# Substitutions in a minibinder against a cytoplasmic protein from Bacillota

The target is a cytoplasmic protein from Bacillota, with the sequence: MGKNYEVIKDETVGKNVRYVSFMGQLQRYDLAILDDHEDVNKKLIINMRKNRCLSIDKQDLHNKGVIEHTFNEANMEADEIRHFLQDIL

The starting binder has the sequence: SDNPLLREIARVARDNGIAKVEVEADGNRFTERAYRPKGAPGKVPRAAIERLLVLLIVAAILAARERAQNQ

The predicted pose of the binder on its target:
């Protein structure tokens, strides 16, 4: 890939990743959480069981359907994630 | 298996003329590289590069956890 391409970014950065697992009433949830370095008010939330991610601030947790649609979680499961995230963010 | 993150990575790269984006993880250190074809017209928006890097960091985290669970 070298001769026909030019480098437009080459950086090494440190990132703080929190791995959190909890057992809800319905299932186990496995999340990874890291800071969005371009917006100090947002977190990147990774639902590791669903292979999905969501960039969100705390106010967006209340937006209807955001967790459900983005994580492909049913309403009750998304409520468990929402309540957990409200406690730790 | 089908990975929606990998589909999104491919779509964003295609739509923005980015030839390749790479993330190499060593613990909490991430080396981020992006490439464009030589001589391609226009500029690659910084926001598109950052979007791809975020998705690849997510994919790297998921891959690392999958390997640990399979041991």

All structures and effects on binding described here are computed rather than measured.

## Arg33Lys

If Arg33Lys is made, the binder is predicted to bind the target about equally well. Arg33, on the binder's second strand, lies against target Asp10 and forms a salt bridge with it. Lysine keeps the contact and the positive charge but loses the bridge, which therefore seems to contribute little. The starting design remains the running best.

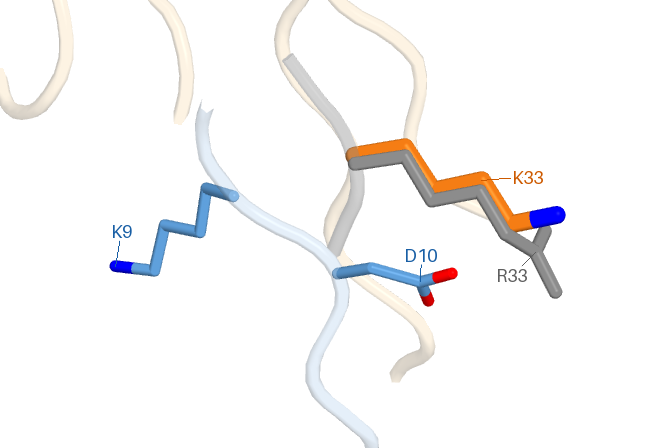
Arg33Lys beside target Lys9 and Asp10, with the old side chain in gray, the new one in orange and target residues in blue. The close-ups each come from a single predicted structure, whose polar contacts are dashed; some don't hold up in repeat predictions, and the text doesn't count them.

## Glu32Tyr + Ile61Met

For the Glu32Tyr + Ile61Met variant, predicted affinity holds steady. On the second strand, Tyr32 gives up salt bridges to target Lys9 and Lys15, but packs against Lys9, Glu11 and Val13 and replaces a likely repulsion from Glu11 with a hydrogen bond. On the second helix, Met61 keeps isoleucine's contacts with target Val17, Tyr19 and Ile46 and adds target Leu34. Gains and losses may cancel, and neither substitution is retained.

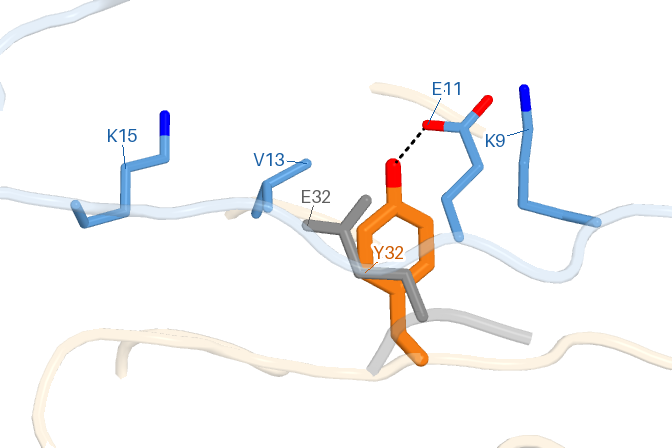
Glu32Tyr with target Lys9, Glu11, Val13 and Lys15.

## Lys38Asp

Against the target, the Lys38Asp variant is predicted to perform on par with the running best. This binder loop position keeps its backbone hydrogen bond to target Asn4 and its packing against Asn4 and Tyr5. Aspartate brings a like charge near target Glu6, perhaps offset by a new salt bridge to that residue from binder Arg36. Lysine stays.

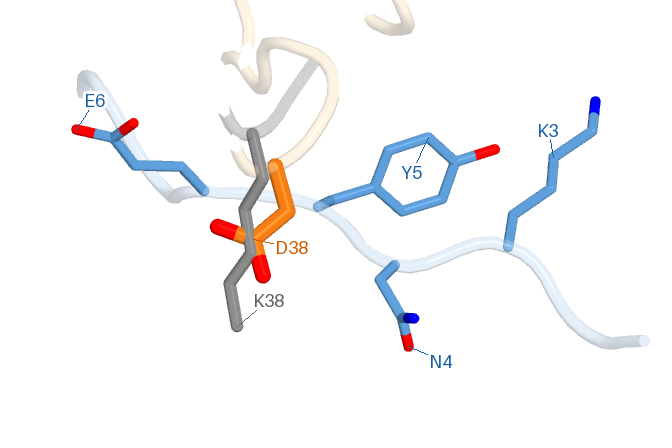
Lys38Asp with target Lys3, Asn4, Tyr5 and Glu6.

## Arg65Tyr

Modelled binding of the Arg65Tyr variant shows a large gain over the running best. Arg65, late in the second helix, rests against target Tyr19 and Met48. Tyrosine keeps the Met48 contact, packs against target Asp30 and Arg49, and hydrogen-bonds to Asp30. A neutral ring with a polar tip plausibly suits this mixed surface better than a positive charge near target Arg28 and Arg49. The substitution is carried forward.

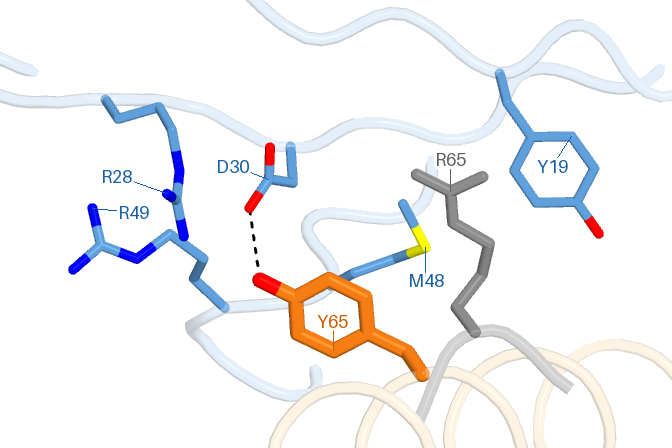
Arg65Tyr with target Tyr19, Arg28, Asp30, Met48 and Arg49.

## Leu62Lys

The Leu62Lys substitution severely compromises predicted affinity. Leu62, on the second helix, sits against target Ile46, Met48 and Asn51. Lysine gains a hydrogen bond to Asn51 but no longer reaches Ile46, and binder Tyr65 loses contact with target Arg49. The likely cost is a charge placed on a largely hydrophobic patch, and leucine is kept.

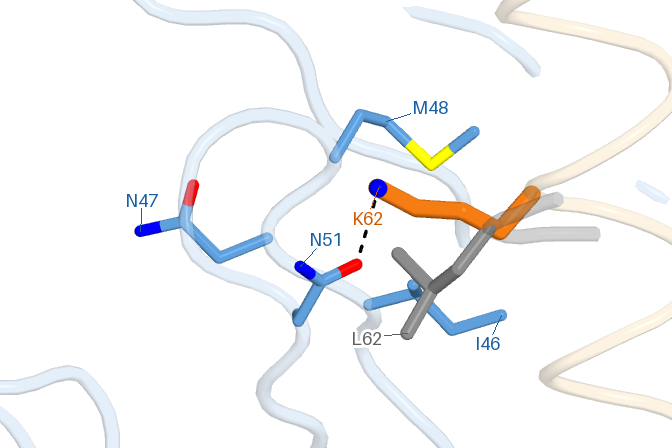
Leu62Lys with target Ile46, Asn47, Met48 and Asn51.

## Lys38Ala

With Lys38Ala, the binder is expected to bind about as well as the running best. Even alanine preserves the backbone hydrogen bond to target Asn4 and the packing against Asn4 and Tyr5. Together with the aspartate result, this suggests that lysine's length and charge are dispensable. The running best is unchanged.

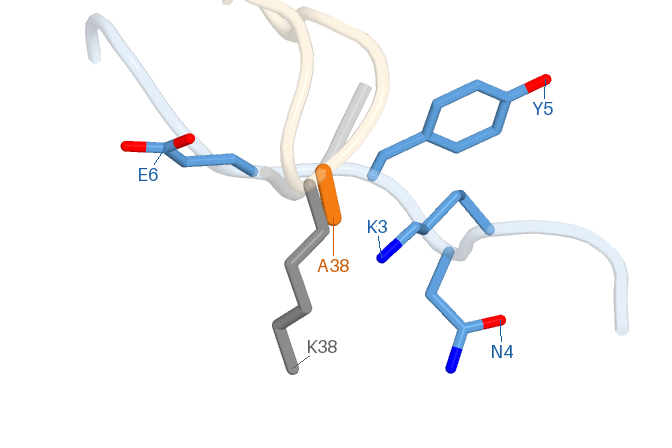
Lys38Ala with target Lys3, Asn4, Tyr5 and Glu6.

## Glu50Phe + Ile61Glu

For the Glu50Phe + Ile61Glu variant, computed affinity declines sharply. On the second helix, Phe50 still touches target Glu38, now without a like charge, but forfeits the salt bridge to target Lys9. Glu61 hydrogen-bonds to target Tyr19 while bringing a carboxylate against hydrophobic Ile46. Burying that charge may be costly, although this step cannot separate the two substitutions. Both are discarded.

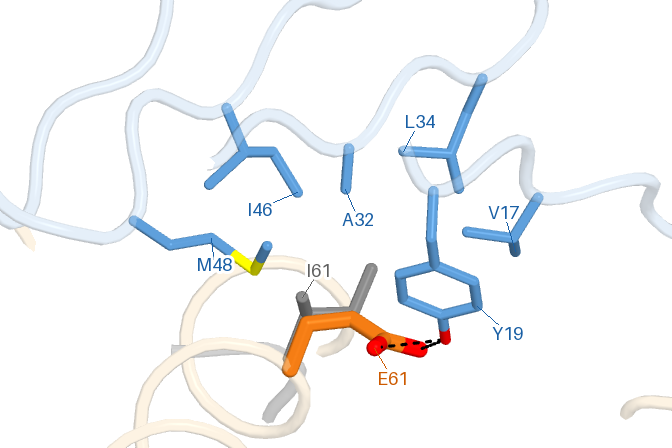
Ile61Glu with target Val17, Tyr19, Leu34 and Ile46.

## Leu62Asn

The Leu62Asn variant is predicted to perform worse than the running best. Asparagine hydrogen-bonds to target Asn51 but loses leucine's contacts with target Ile46 and Met48. As with lysine, a polar bond apparently cannot replace hydrophobic packing, and the milder penalty may reflect the absence of a charge. Leucine again stays.

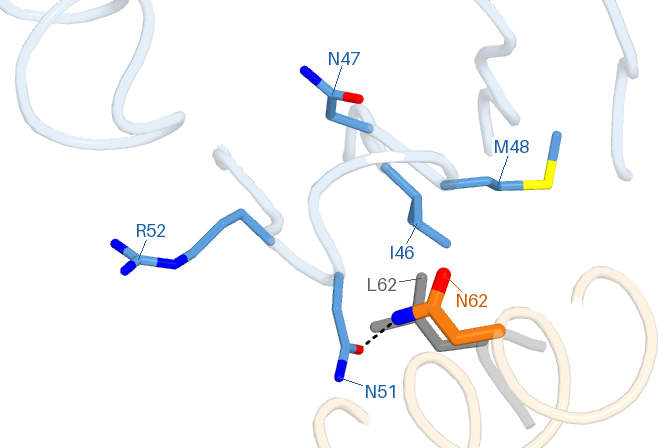
Leu62Asn with target Ile46, Met48, Asn51 and Arg52.

## Arg33Phe + Ile61Ala

When binding is modelled for Arg33Phe + Ile61Ala, the result is a large loss relative to the running best. The variant cannot be placed reliably on the target, so its contacts are unknown. Phenylalanine cannot reproduce arginine's salt bridge to target Asp10, and alanine offers less surface than isoleucine to target Ile46. Either change could contribute, and neither is retained.

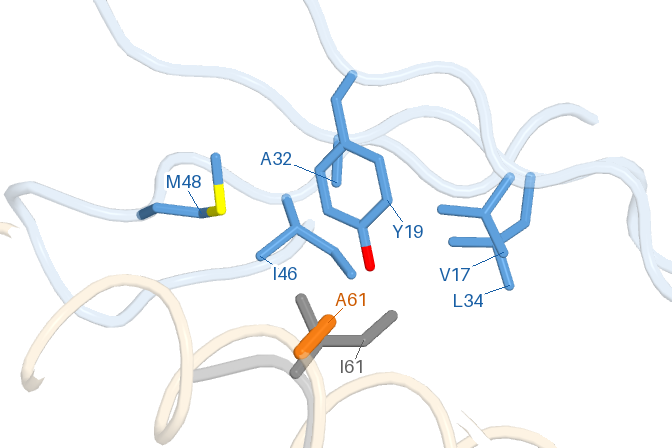
Ile61Ala laid onto the earlier design's pose, with target Val17, Tyr19, Leu34 and Ile46.

## Tyr65Ser

The Tyr65Ser substitution greatly weakens predicted affinity. Serine still touches target Met48 but loses the hydrogen bond to Asp30 and the packing against Asp30 and Arg49. A hydroxyl alone thus seems insufficient, with the ring probably supplying both reach and contact surface. Tyrosine is kept.

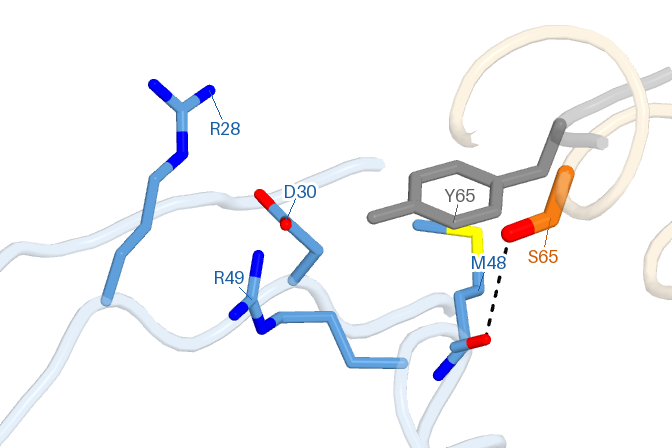
Tyr65Ser with target Arg28, Asp30, Met48 and Arg49.

## Lys20Ile + Lys38Gln

If Lys20Ile + Lys38Gln is introduced, the binder is predicted to bind worse. Position 20, on the binder's first strand, shifts its contact from target Met1 to Tyr5, while Gln38 keeps its backbone bond to target Asn4 but leaves Tyr5. The earlier tolerance at position 38 casts suspicion on Lys20Ile, though neither substitution is tested alone. Both are dropped.

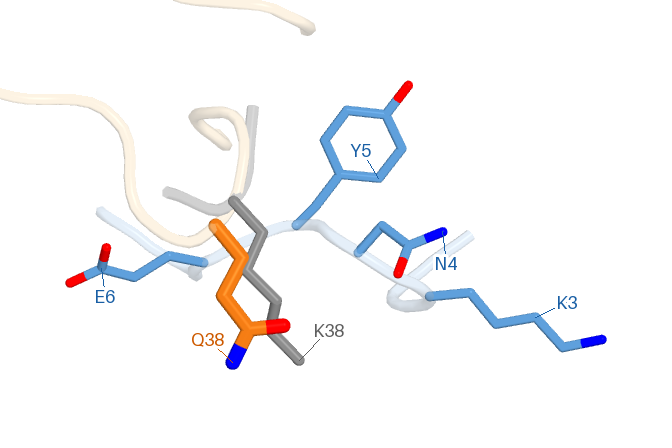
Lys38Gln with target Lys3, Asn4, Tyr5 and Glu6.

## Ala34Val + Ile61Phe

For the Ala34Val + Ile61Phe variant, predicted affinity falls steeply. Val34, on the second strand, keeps its backbone bonds to target Ile8 and Lys9 and adds packing against Lys9. Phe61 touches target Val17, Tyr19 and Leu34 as well as Ile46. These added contacts do not explain the loss, although a rigid ring or a branched valine might fit poorly. The pair is set aside.

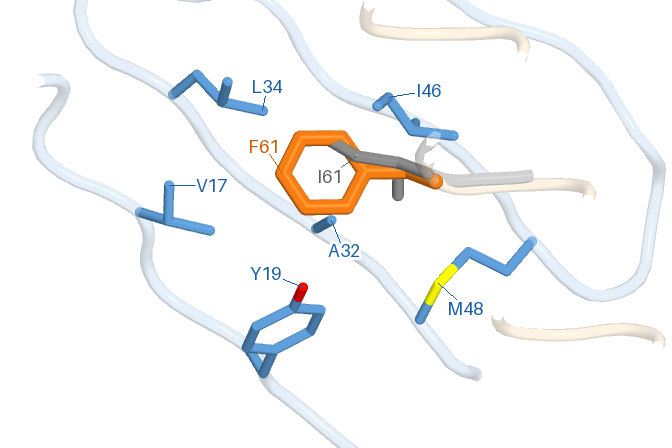
Ile61Phe with target Val17, Tyr19, Leu34 and Ile46.

## Leu5Val + Val54Thr

Against the target, the Leu5Val + Val54Thr variant is predicted to outperform the running best. Val54, on the second helix, only grazes target Leu44, whereas the similarly sized threonine hydrogen-bonds to target His37 and Glu38. On the first helix, Leu5 has no stable target contact and valine just brushes target Asn51, but binder Asp2, Asn3 and Pro4 gain contacts at target Asn51 and Arg52. Either region could account for the gain, and both substitutions are carried forward.

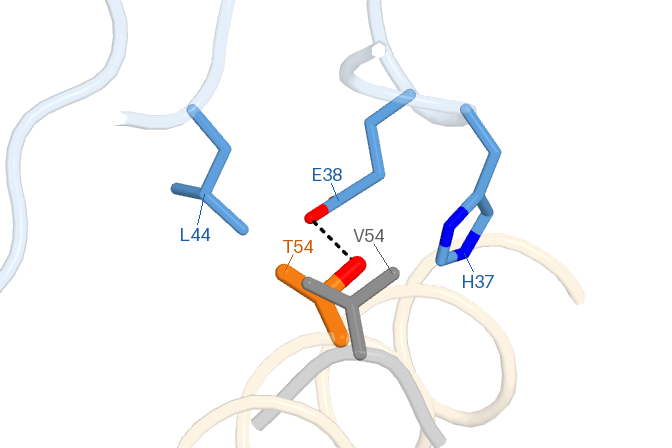
Val54Thr with target His37, Glu38 and Leu44.

## Ala34Leu

Computed binding of the Ala34Leu variant shows a gain over the running best. Leucine preserves the backbone bonds to target Ile8 and Lys9 and packs against both, where alanine packs only against Ile8. Binder Ile18 and Val44 also come to rest on Ile8, suggesting a small hydrophobic cluster that outweighs the loss of binder Glu32's salt bridges. This variant becomes the running best.

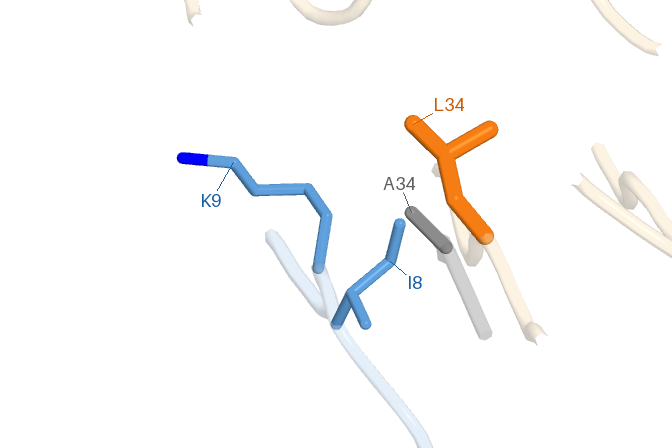
Ala34Leu with target Ile8 and Lys9.

## Asp2His

The Asp2His substitution leaves predicted affinity essentially intact. Near the binder's amino terminus, Asp2 makes a backbone hydrogen bond to target Asn51 and a salt bridge to Arg52, whereas histidine makes no lasting contact. These interactions appear dispensable, perhaps because the chain end is mobile and solvated. The substitution is not adopted.

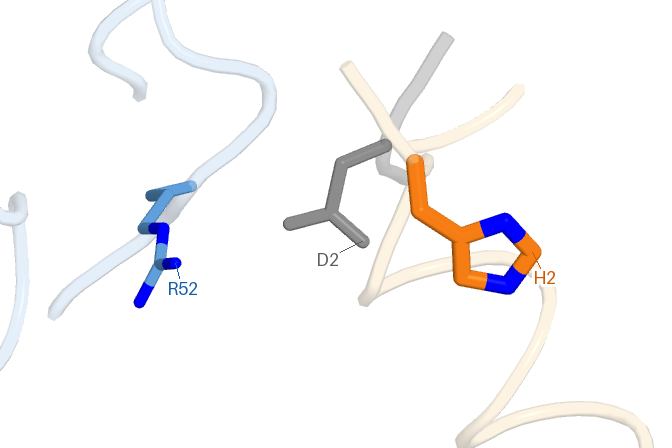
Asp2His with target Arg52.

## Thr31Lys

If Thr31Lys is made, the binder is expected to bind about equally well. Thr31, on the second strand, hydrogen-bonds to target Thr12, while lysine only skims target Asp10, Glu11 and Thr12. The bond may be worth little, or the nearby acidic residues may compensate by attracting lysine. Threonine stays.

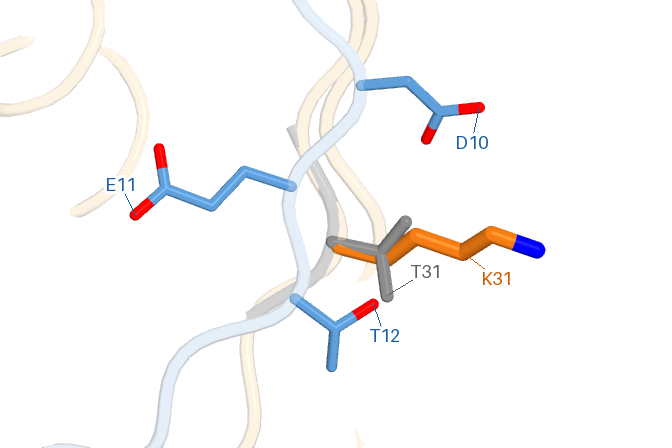
Thr31Lys with target Asp10, Glu11 and Thr12.

## The resulting design and the target's preferences

The best design overall carries Leu5Val + Ala34Leu + Val54Thr + Arg65Tyr and is predicted to bind far better than the start, with a confidently modelled interface.

Its sequence is: SDNPVLREIARVARDNGIAKVEVEADGNRFTERLYRPKGAPGKVPRAAIERLLTLLIVAAILAAYERAQNQ

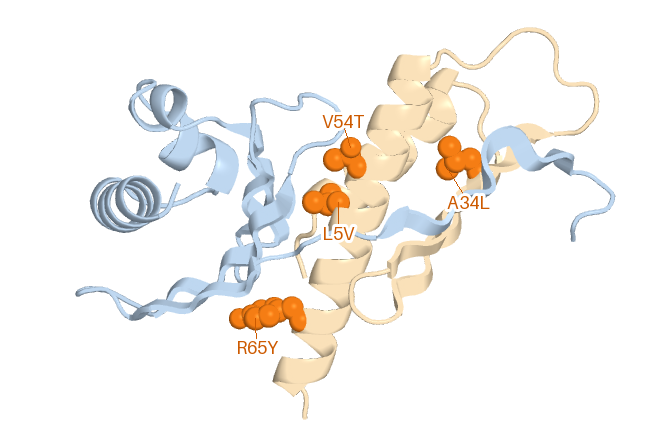
The whole final complex, with the target in pale blue, the binder in pale orange and side chains that differ from the start as orange spheres.

The predictions favor a binder whose second strand pairs, backbone to backbone, with the target strand running from Glu6 to Val13. Along it, binder position 34 does better with leucine than alanine against target Ile8 and Lys9. Binder positions 2, 31, 33 and 38 tolerate the single substitutions tried, so their original side chains appear less important.

On the binder's second helix, the predictions favor tyrosine at 65 to reach target Asp30, Met48 and Arg49, and leucine at 62 to cover target Ile46 and Met48. Position 61 appears to suit isoleucine or possibly methionine against target Val17, Tyr19 and Ile46. Threonine at 54, facing target His37 and Glu38, is favored in combination with binder Val5. The predictions argue against lysine or asparagine at 62, against serine or arginine at 65 and, less certainly because each came with a second substitution, against charged, very small or aromatic side chains at 61.